Engineer: How does a small helical binder cover a site where aromatic and aliphatic side chains lie among charged groups and exposed backbone? That is the problem posed by this VOC family protein from Actinomycetes.

The target sequence is: MAIAATDFHHVRITVSDIDVSRKFYDDVFGFDVAYEWDPNADEQTKKALWFLFGGVIYSFAGGLFGLRPVAPGEDRFDEDRAGLDHLSFAVATYDDLENAVATLDELGIRHEGIKSAGEGLSILEFRDPDNIALEISGPEK

The starting minibinder, 63 residues long, is: SEVPILRSIIEGMEAASIEMLAAAVQNGELTPEEAQAILDAFRRISAGAMARFEQRQREREQQ

Here is the predicted structure of the unmutated complex.
Amino acid sequence: MAIAATDFHHVRITVSDIDVSRKFYDDVFGFDVAYEWDPNADEQTKKALWFLFGGVIYSFAGGLFGLRPVAPGEDRFDEDRAGLDHLSFAVATYDDLENAVATLDELGIRHEGIKSAGEGLSILEFRDPDNIALEISGPEK
Amino acid sequence: SEVPILRSIIEGMEAASIEMLAAAVQNGELTPEEAQAILDAFRRISAGAMARFEQRQREREQQ
């Protein structure tokens, strides 16, 4: 029989510079921070947070989203390599997509605007600091 | 609600940490006191994360 999966439980992406990525995800999404690495913490705290690998775990309505900063500094995401093609976050309304455009514009993040993807779906595509392909998906206008 | 998902993950990480710490004590890598201090730190940090998450949920429900 097949595995009865019901949802994506969490996603963790590999990044090259935690400070750069942390600022990007903090500013773009404003997720709550569940766990974060502090290089100045005492040894017990660092050992308690072994699972971060020096990164951060956010929480939001869709579950947990983590940043694992172990990529080399010159590494860049390429959706044509075996692995991840893109990561999409859902929003509830077309107004949420327009607000996302305003957020990206205010932060100076490049994008091509909202596009129809057919079947009642609109998308907004942009890149994180490692060139990871990100998408906001929502309903059409 | 997001509360059960975060709680479940915290519980799983705690269980994994307990196993890791117990092995380190048995192997002589940690004293029982050091292992307990590490576990206490994890629990304190996790309680803070849960409290912040629950507060954000209450604020969203009021809006």

Analyst: It uses two helices. Helix 1 runs past the target's Leu64, Phe51 and Trp50, while helix 2 reaches from the target helix bearing Gln44 to the strand spanning Asp32 to Tyr35. All structures and outcomes here are computed, and would take experiments to confirm.

Engineer: What does F42L do in the binder's helix 2?

Analyst: Predicted binding is unchanged. Leucine meets the target's Phe51 just as phenylalanine does, which suggests that this hydrophobic contact does not require an aromatic ring. The starting design remains the parent sequence, the best so far and the basis for the next trial.

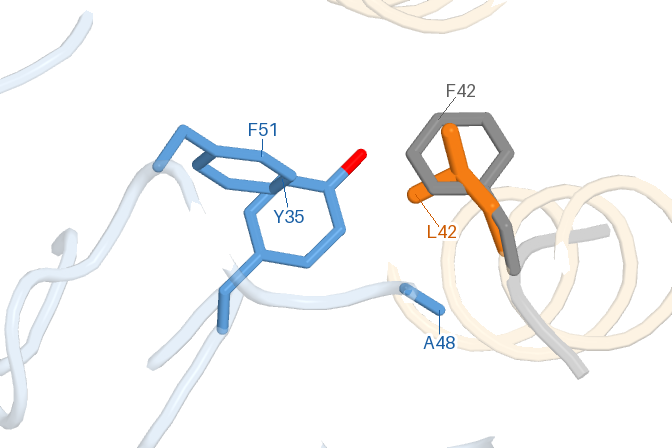
F42L is shown near target Tyr35, Ala48 and Phe51, with the old side chain gray, the new one orange and target residues blue. These views use one predicted model apiece and draw its polar contacts as dashes; the text goes by what most predictions agree on, which may be fewer bonds.

Engineer: And F53Y, farther along that helix?

Analyst: It is predicted to be harmless, with no gain, so it is not kept. Binder Phe53 rests against target Ser59, whereas tyrosine only grazes Ser59 and Asp32. The added hydroxyl gains no hydrogen bond to the target.

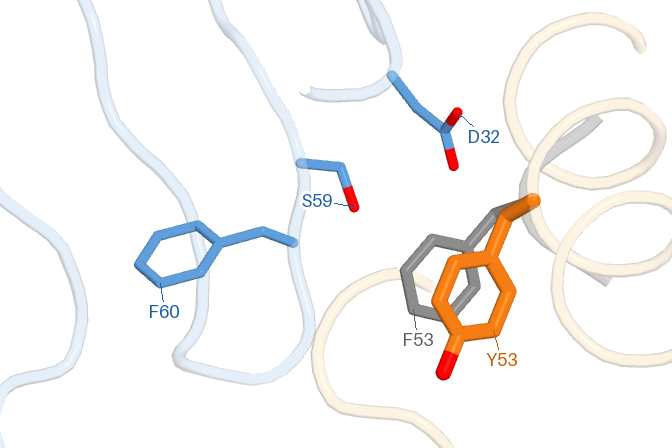
F53Y is shown with target Asp32, Ser59 and Phe60.

Engineer: What about I10V/I38V/A47E?

Analyst: The predicted effect is neutral, and the parent sequence stands. Binder Val10 draws back from target Tyr35, but Val38 still reaches the target's Gln44, Lys47 and Ala48. Binder position 47 has no lasting target contact as either alanine or glutamate, which may be why the charge is tolerated.

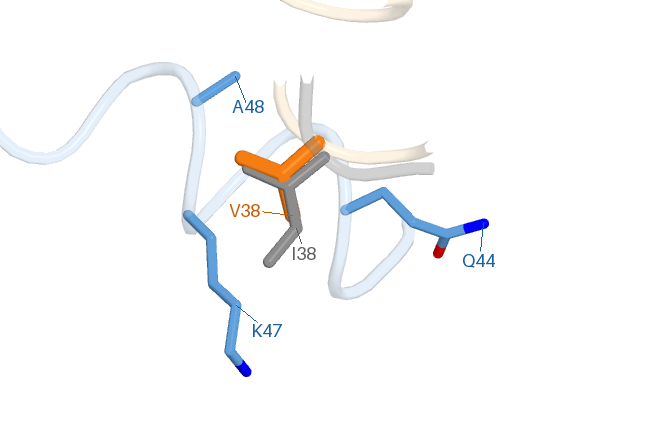
I38V is shown with target Gln44, Lys47 and Ala48.

Engineer: How does E2P/A37E/I38V fare?

Analyst: Predicted binding stays about level, and the edits are dropped. Binder Pro2 touches target Ala61 but lacks glutamate's hydrogen bond to that backbone and its contact with Phe60. Binder Glu37 only skims target Gln44, and Val38 loses it. The hydrogen bond from binder Ser17 to target Trp50 also goes, while binder Leu6 gains target Ser59. The contacts do not explain why these losses cost so little.

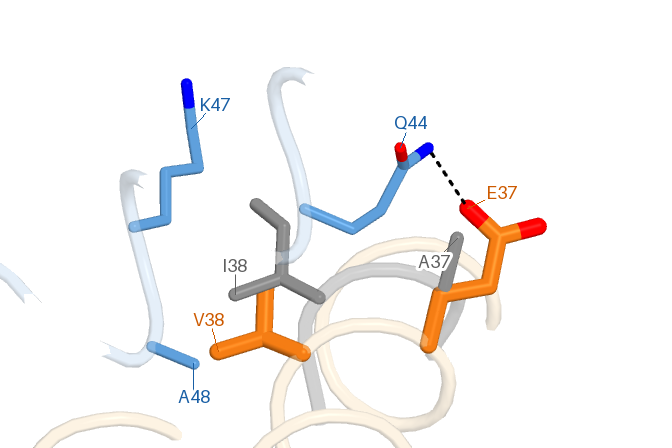
I38V and A37E are shown with target Gln44, Lys47 and Ala48.

Engineer: What happens with F53A?

Analyst: Predicted binding is greatly improved, and this becomes the parent sequence. Alanine gives up most of the ring's contact with target Ser59, and the gains appear at the binder's N-terminal end. Binder Ser1 forms a backbone-to-backbone hydrogen bond with target Ala61, Glu2 trades target Ala61 for Gly63, and Ile5 meets target Leu64. Plausibly a bulky ring at 53, whether phenylalanine or tyrosine, keeps this end from settling against the target loop.

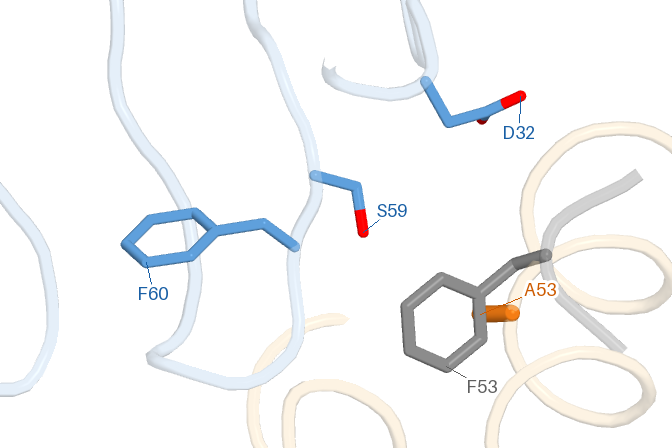
F53A is shown with target Asp32, Ser59 and Phe60.

Engineer: With Ala53 in place, what does I10E do in helix 1?

Analyst: The calculation disfavors it, so Ile10 stays. Both side chains have only marginal contact with target Tyr35, and a new hydrogen bond from binder Ser8 to target His9 does not rescue the edit. The contacts give no clear cause, though a charge beside a hydrophobic patch may be costly.

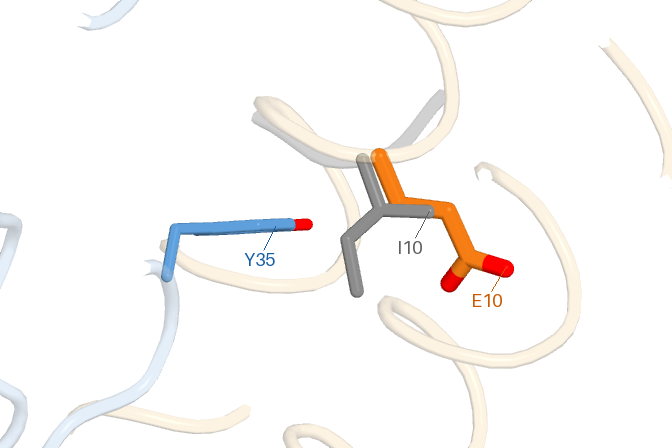
I10E is shown with target Tyr35.

Engineer: And I9T, next door?

Analyst: Predicted binding is unchanged, as is the parent sequence. Binder Ile9 lies against target His9 and Leu64, while threonine keeps only Leu64, and binder Leu6 loses its own contact with that leucine. This position apparently accepts a smaller, more polar residue.

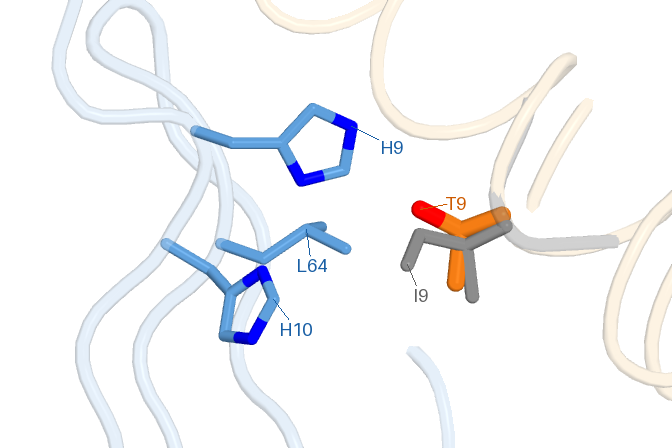
I9T is shown with target His9, His10 and Leu64.

Engineer: What comes of S8D/I38T/A41I?

Analyst: The set is predicted to be harmless but no help, and is not carried forward. Binder Asp8 stays at the fringe of target His9, Thr38 hydrogen-bonds to target Gln44, and Ile41 fits against target Gln44, Thr45 and Ala48, which alanine hardly reaches. Further contacts form, including binder Ala16 with target Trp50, so a busier interface need not mean stronger predicted binding.

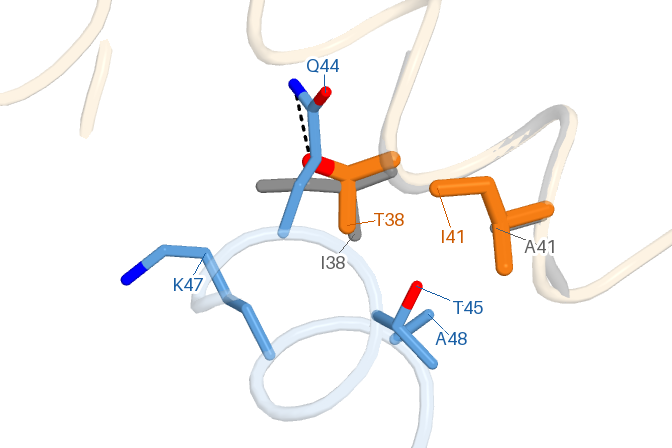
I38T and A41I are shown with target Gln44, Thr45, Lys47 and Ala48.

Engineer: How about M20R/A37E/F42W?

Analyst: The predicted effect is negative, and the parent sequence is retained. Binder Met20 lies against target Trp50, whereas arginine only brushes it and Lys47, and binder Ser17 loses its bond to Trp50. Binder Glu37 adds a hydrogen bond to target Gln44, and Trp42 reaches target Tyr35 as well as Phe51. Loosening around Trp50 may outweigh those additions, but no single edit can be blamed.

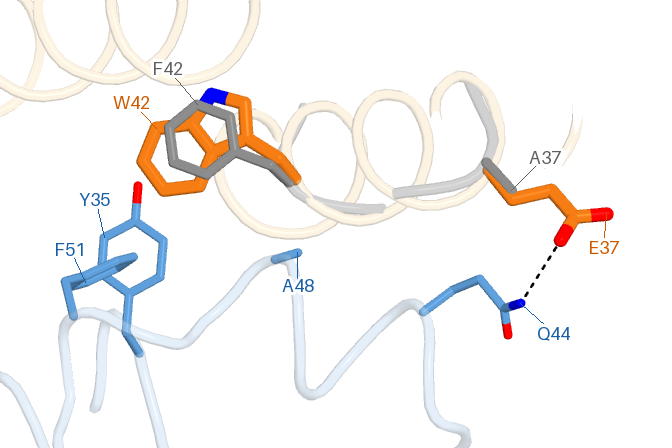
F42W and A37E are shown with target Tyr35, Gln44, Ala48 and Phe51.

Engineer: What does A49M do in helix 2?

Analyst: Predicted binding is sharply reduced, so Ala49 stays. Alanine sits against target Ala34, and methionine extends to Tyr35 too. However, binder Arg52 loses the salt bridge it makes to target Asp32 in the parent sequence, Arg56 loses its hydrogen bond to target Ser59, and Glu2 comes near the like charge of target Asp32. The longer side chain probably wedges the helix away from its position on the strand.

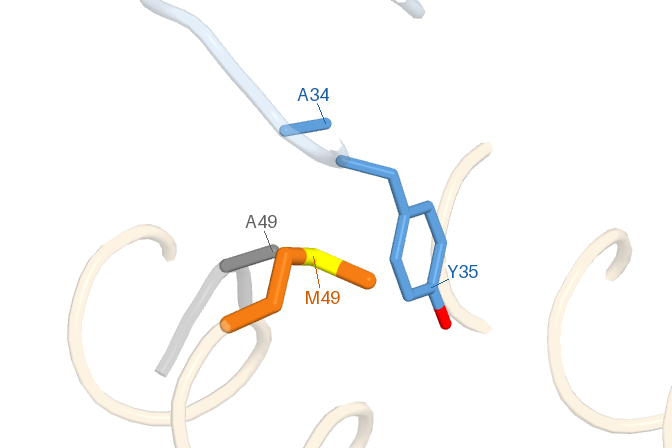
A49M is shown with target Ala34 and Tyr35.

Engineer: What about I10R?

Analyst: It is predicted to be harmful and is set aside. Arginine, like isoleucine, scarcely reaches target Tyr35, and the only gain is binder Ser46 resting against that ring. Since both charges are disfavored while valine was tolerated in a combination, the likely preference at binder position 10 is for a nonpolar residue.

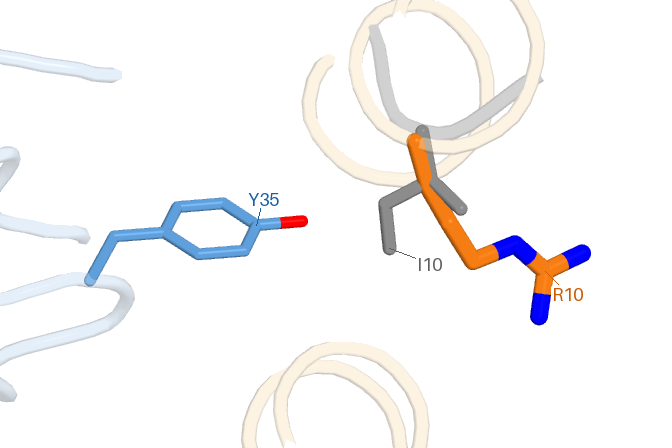
I10R is shown with target Tyr35.

Engineer: And I45V, in the middle of helix 2?

Analyst: Predicted binding is reduced, and Ile45 is retained. Isoleucine spans target Tyr35 and Leu49, but valine, one carbon shorter, reaches only Tyr35. Binder Ser17 also loses its bond to target Trp50, although Ala41 gains target Gln44. The extra reach seems to matter for filling this hydrophobic patch.

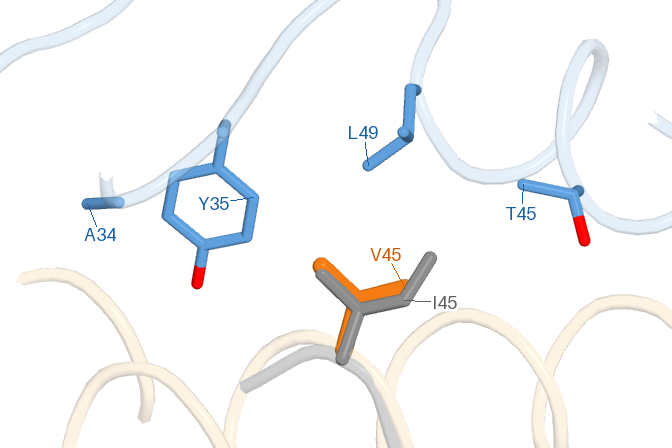
I45V is shown with target Ala34, Tyr35, Thr45 and Leu49.

Engineer: How does E2A/I9Y/M13L turn out?

Analyst: The calculation has no real preference, so the parent sequence holds. Binder Ala2 loosens from target Phe60 and Gly63, while Tyr9 adds target Ile57 to His9 and Leu64. Binder Leu13 keeps target Phe51 and exchanges Tyr35 for Trp50. Gains and losses along helix 1 may roughly cancel.

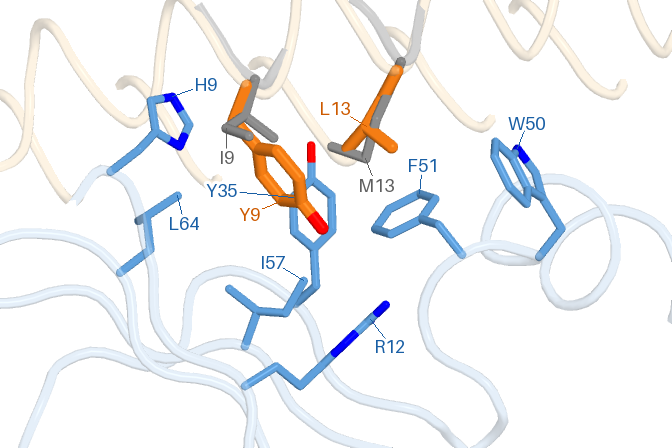
I9Y and M13L are shown with target His9, Arg12, Tyr35, Trp50, Phe51, Ile57 and Leu64.

Engineer: What is the result of E2D/L30F/R56F?

Analyst: The predicted effect is strongly negative, and none of it is kept. Binder Asp2 gains a hydrogen bond to target Ser59, and Phe30, in the binder's loop, settles against target Lys47. Binder Phe56 still touches target Asp32 but cannot replace arginine's salt bridge to it or hydrogen bond to Ser59. The binder's Arg52 salt bridge and Ser17 hydrogen bond go too. Lost charge pairing is a plausible cause, though the trial does not isolate it.

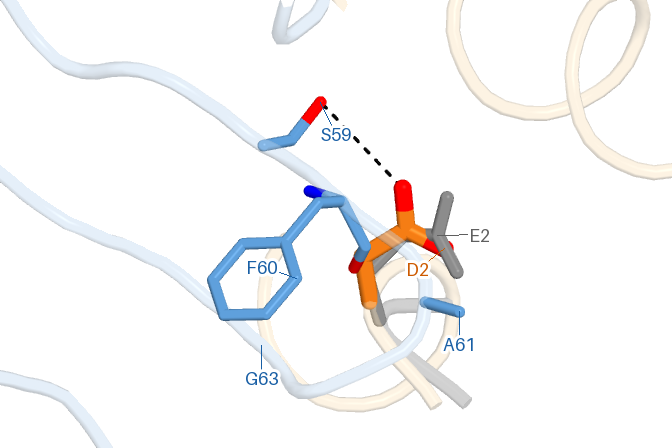
E2D is shown with target Ser59, Phe60, Ala61 and Gly63.

Engineer: And F42W/R52K/R60V?

Analyst: The calculation strongly disfavors it, leaving the parent sequence in place. Binder Lys52 keeps the hydrogen bond to the target's Val33 backbone but, despite its charge, loses the salt bridge to Asp32. Binder Val60 gives up arginine's contact with target Ala61, and Trp42 again adds target Tyr35. Hydrogen bonds from binder Ser17 and Arg56 also vanish. The missing arginines, the larger ring or both could be responsible.

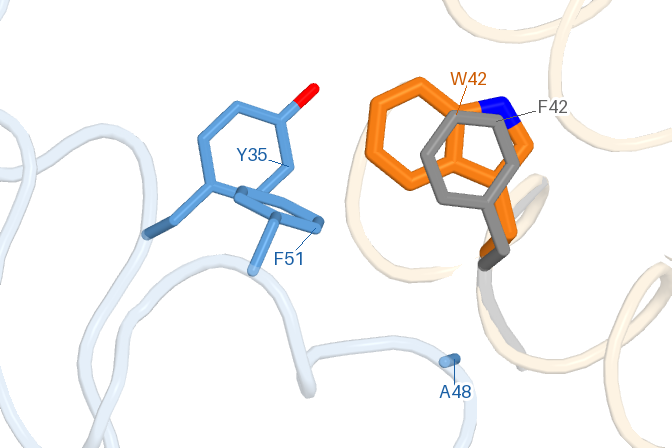
F42W is shown with target Tyr35, Ala48 and Phe51.

Engineer: What does I9T/M20K/A41T do?

Analyst: Predicted binding is improved, and all three edits join the parent sequence. Binder Thr41 hydrogen-bonds to target Gln44 and rests on Ala48, where alanine makes only glancing contact. Binder Lys20 preserves methionine's contact with target Trp50, perhaps through its long aliphatic stem, and Ala16 now meets that ring too. Binder Thr9 keeps target Leu64 and loses His9. I9T alone was neutral, which points toward the other two edits or the combination.

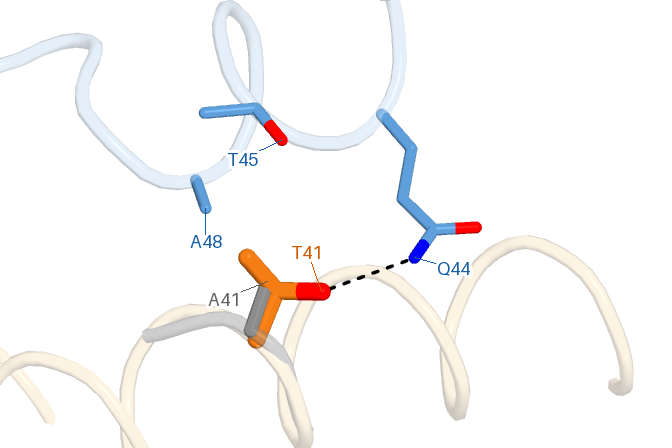
A41T is shown with target Gln44, Thr45 and Ala48.

Engineer: Which design ranks highest overall?

Analyst: The one carrying I9T/M20K/A41T/F53A. Its predicted binding is greatly improved over the start, and its interface is modelled with confidence.

Its sequence is: SEVPILRSTIEGMEAASIEKLAAAVQNGELTPEEAQAILDTFRRISAGAMARAEQRQREREQQ

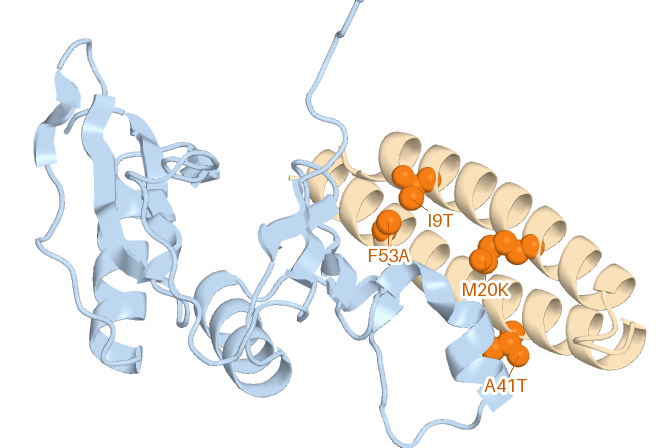
The whole final complex is shown with the target pale blue, the binder pale orange and side chains that differ from the start as orange spheres.

Engineer: So what does this target want from a binder?

Analyst: The predictions favor a hydrophobic center, with binder Met13, Phe42 and Ile45 covering target Tyr35, Leu49 and Phe51. Leucine serves at binder position 42, but 45 prefers isoleucine's reach to valine's. Along helix 1, binder Ile5, Leu6 and the tolerant position 9 cover target Leu64, while binder Ala16, Ser17 and Lys20 flank target Trp50.

Along helix 2 they favor polar partners on either side of that center: binder Thr41 at target Gln44, and binder Arg52 and Arg56 at target Asp32, although the evidence for these comes from combined edits. The clearest preference is for small side chains at binder positions 49 and 53, where the helix passes the target's strands. The predictions argue against bulk at those two positions, either charge at binder position 10 and, less certainly, tryptophan at 42 or replacing the arginines that pair with target Asp32.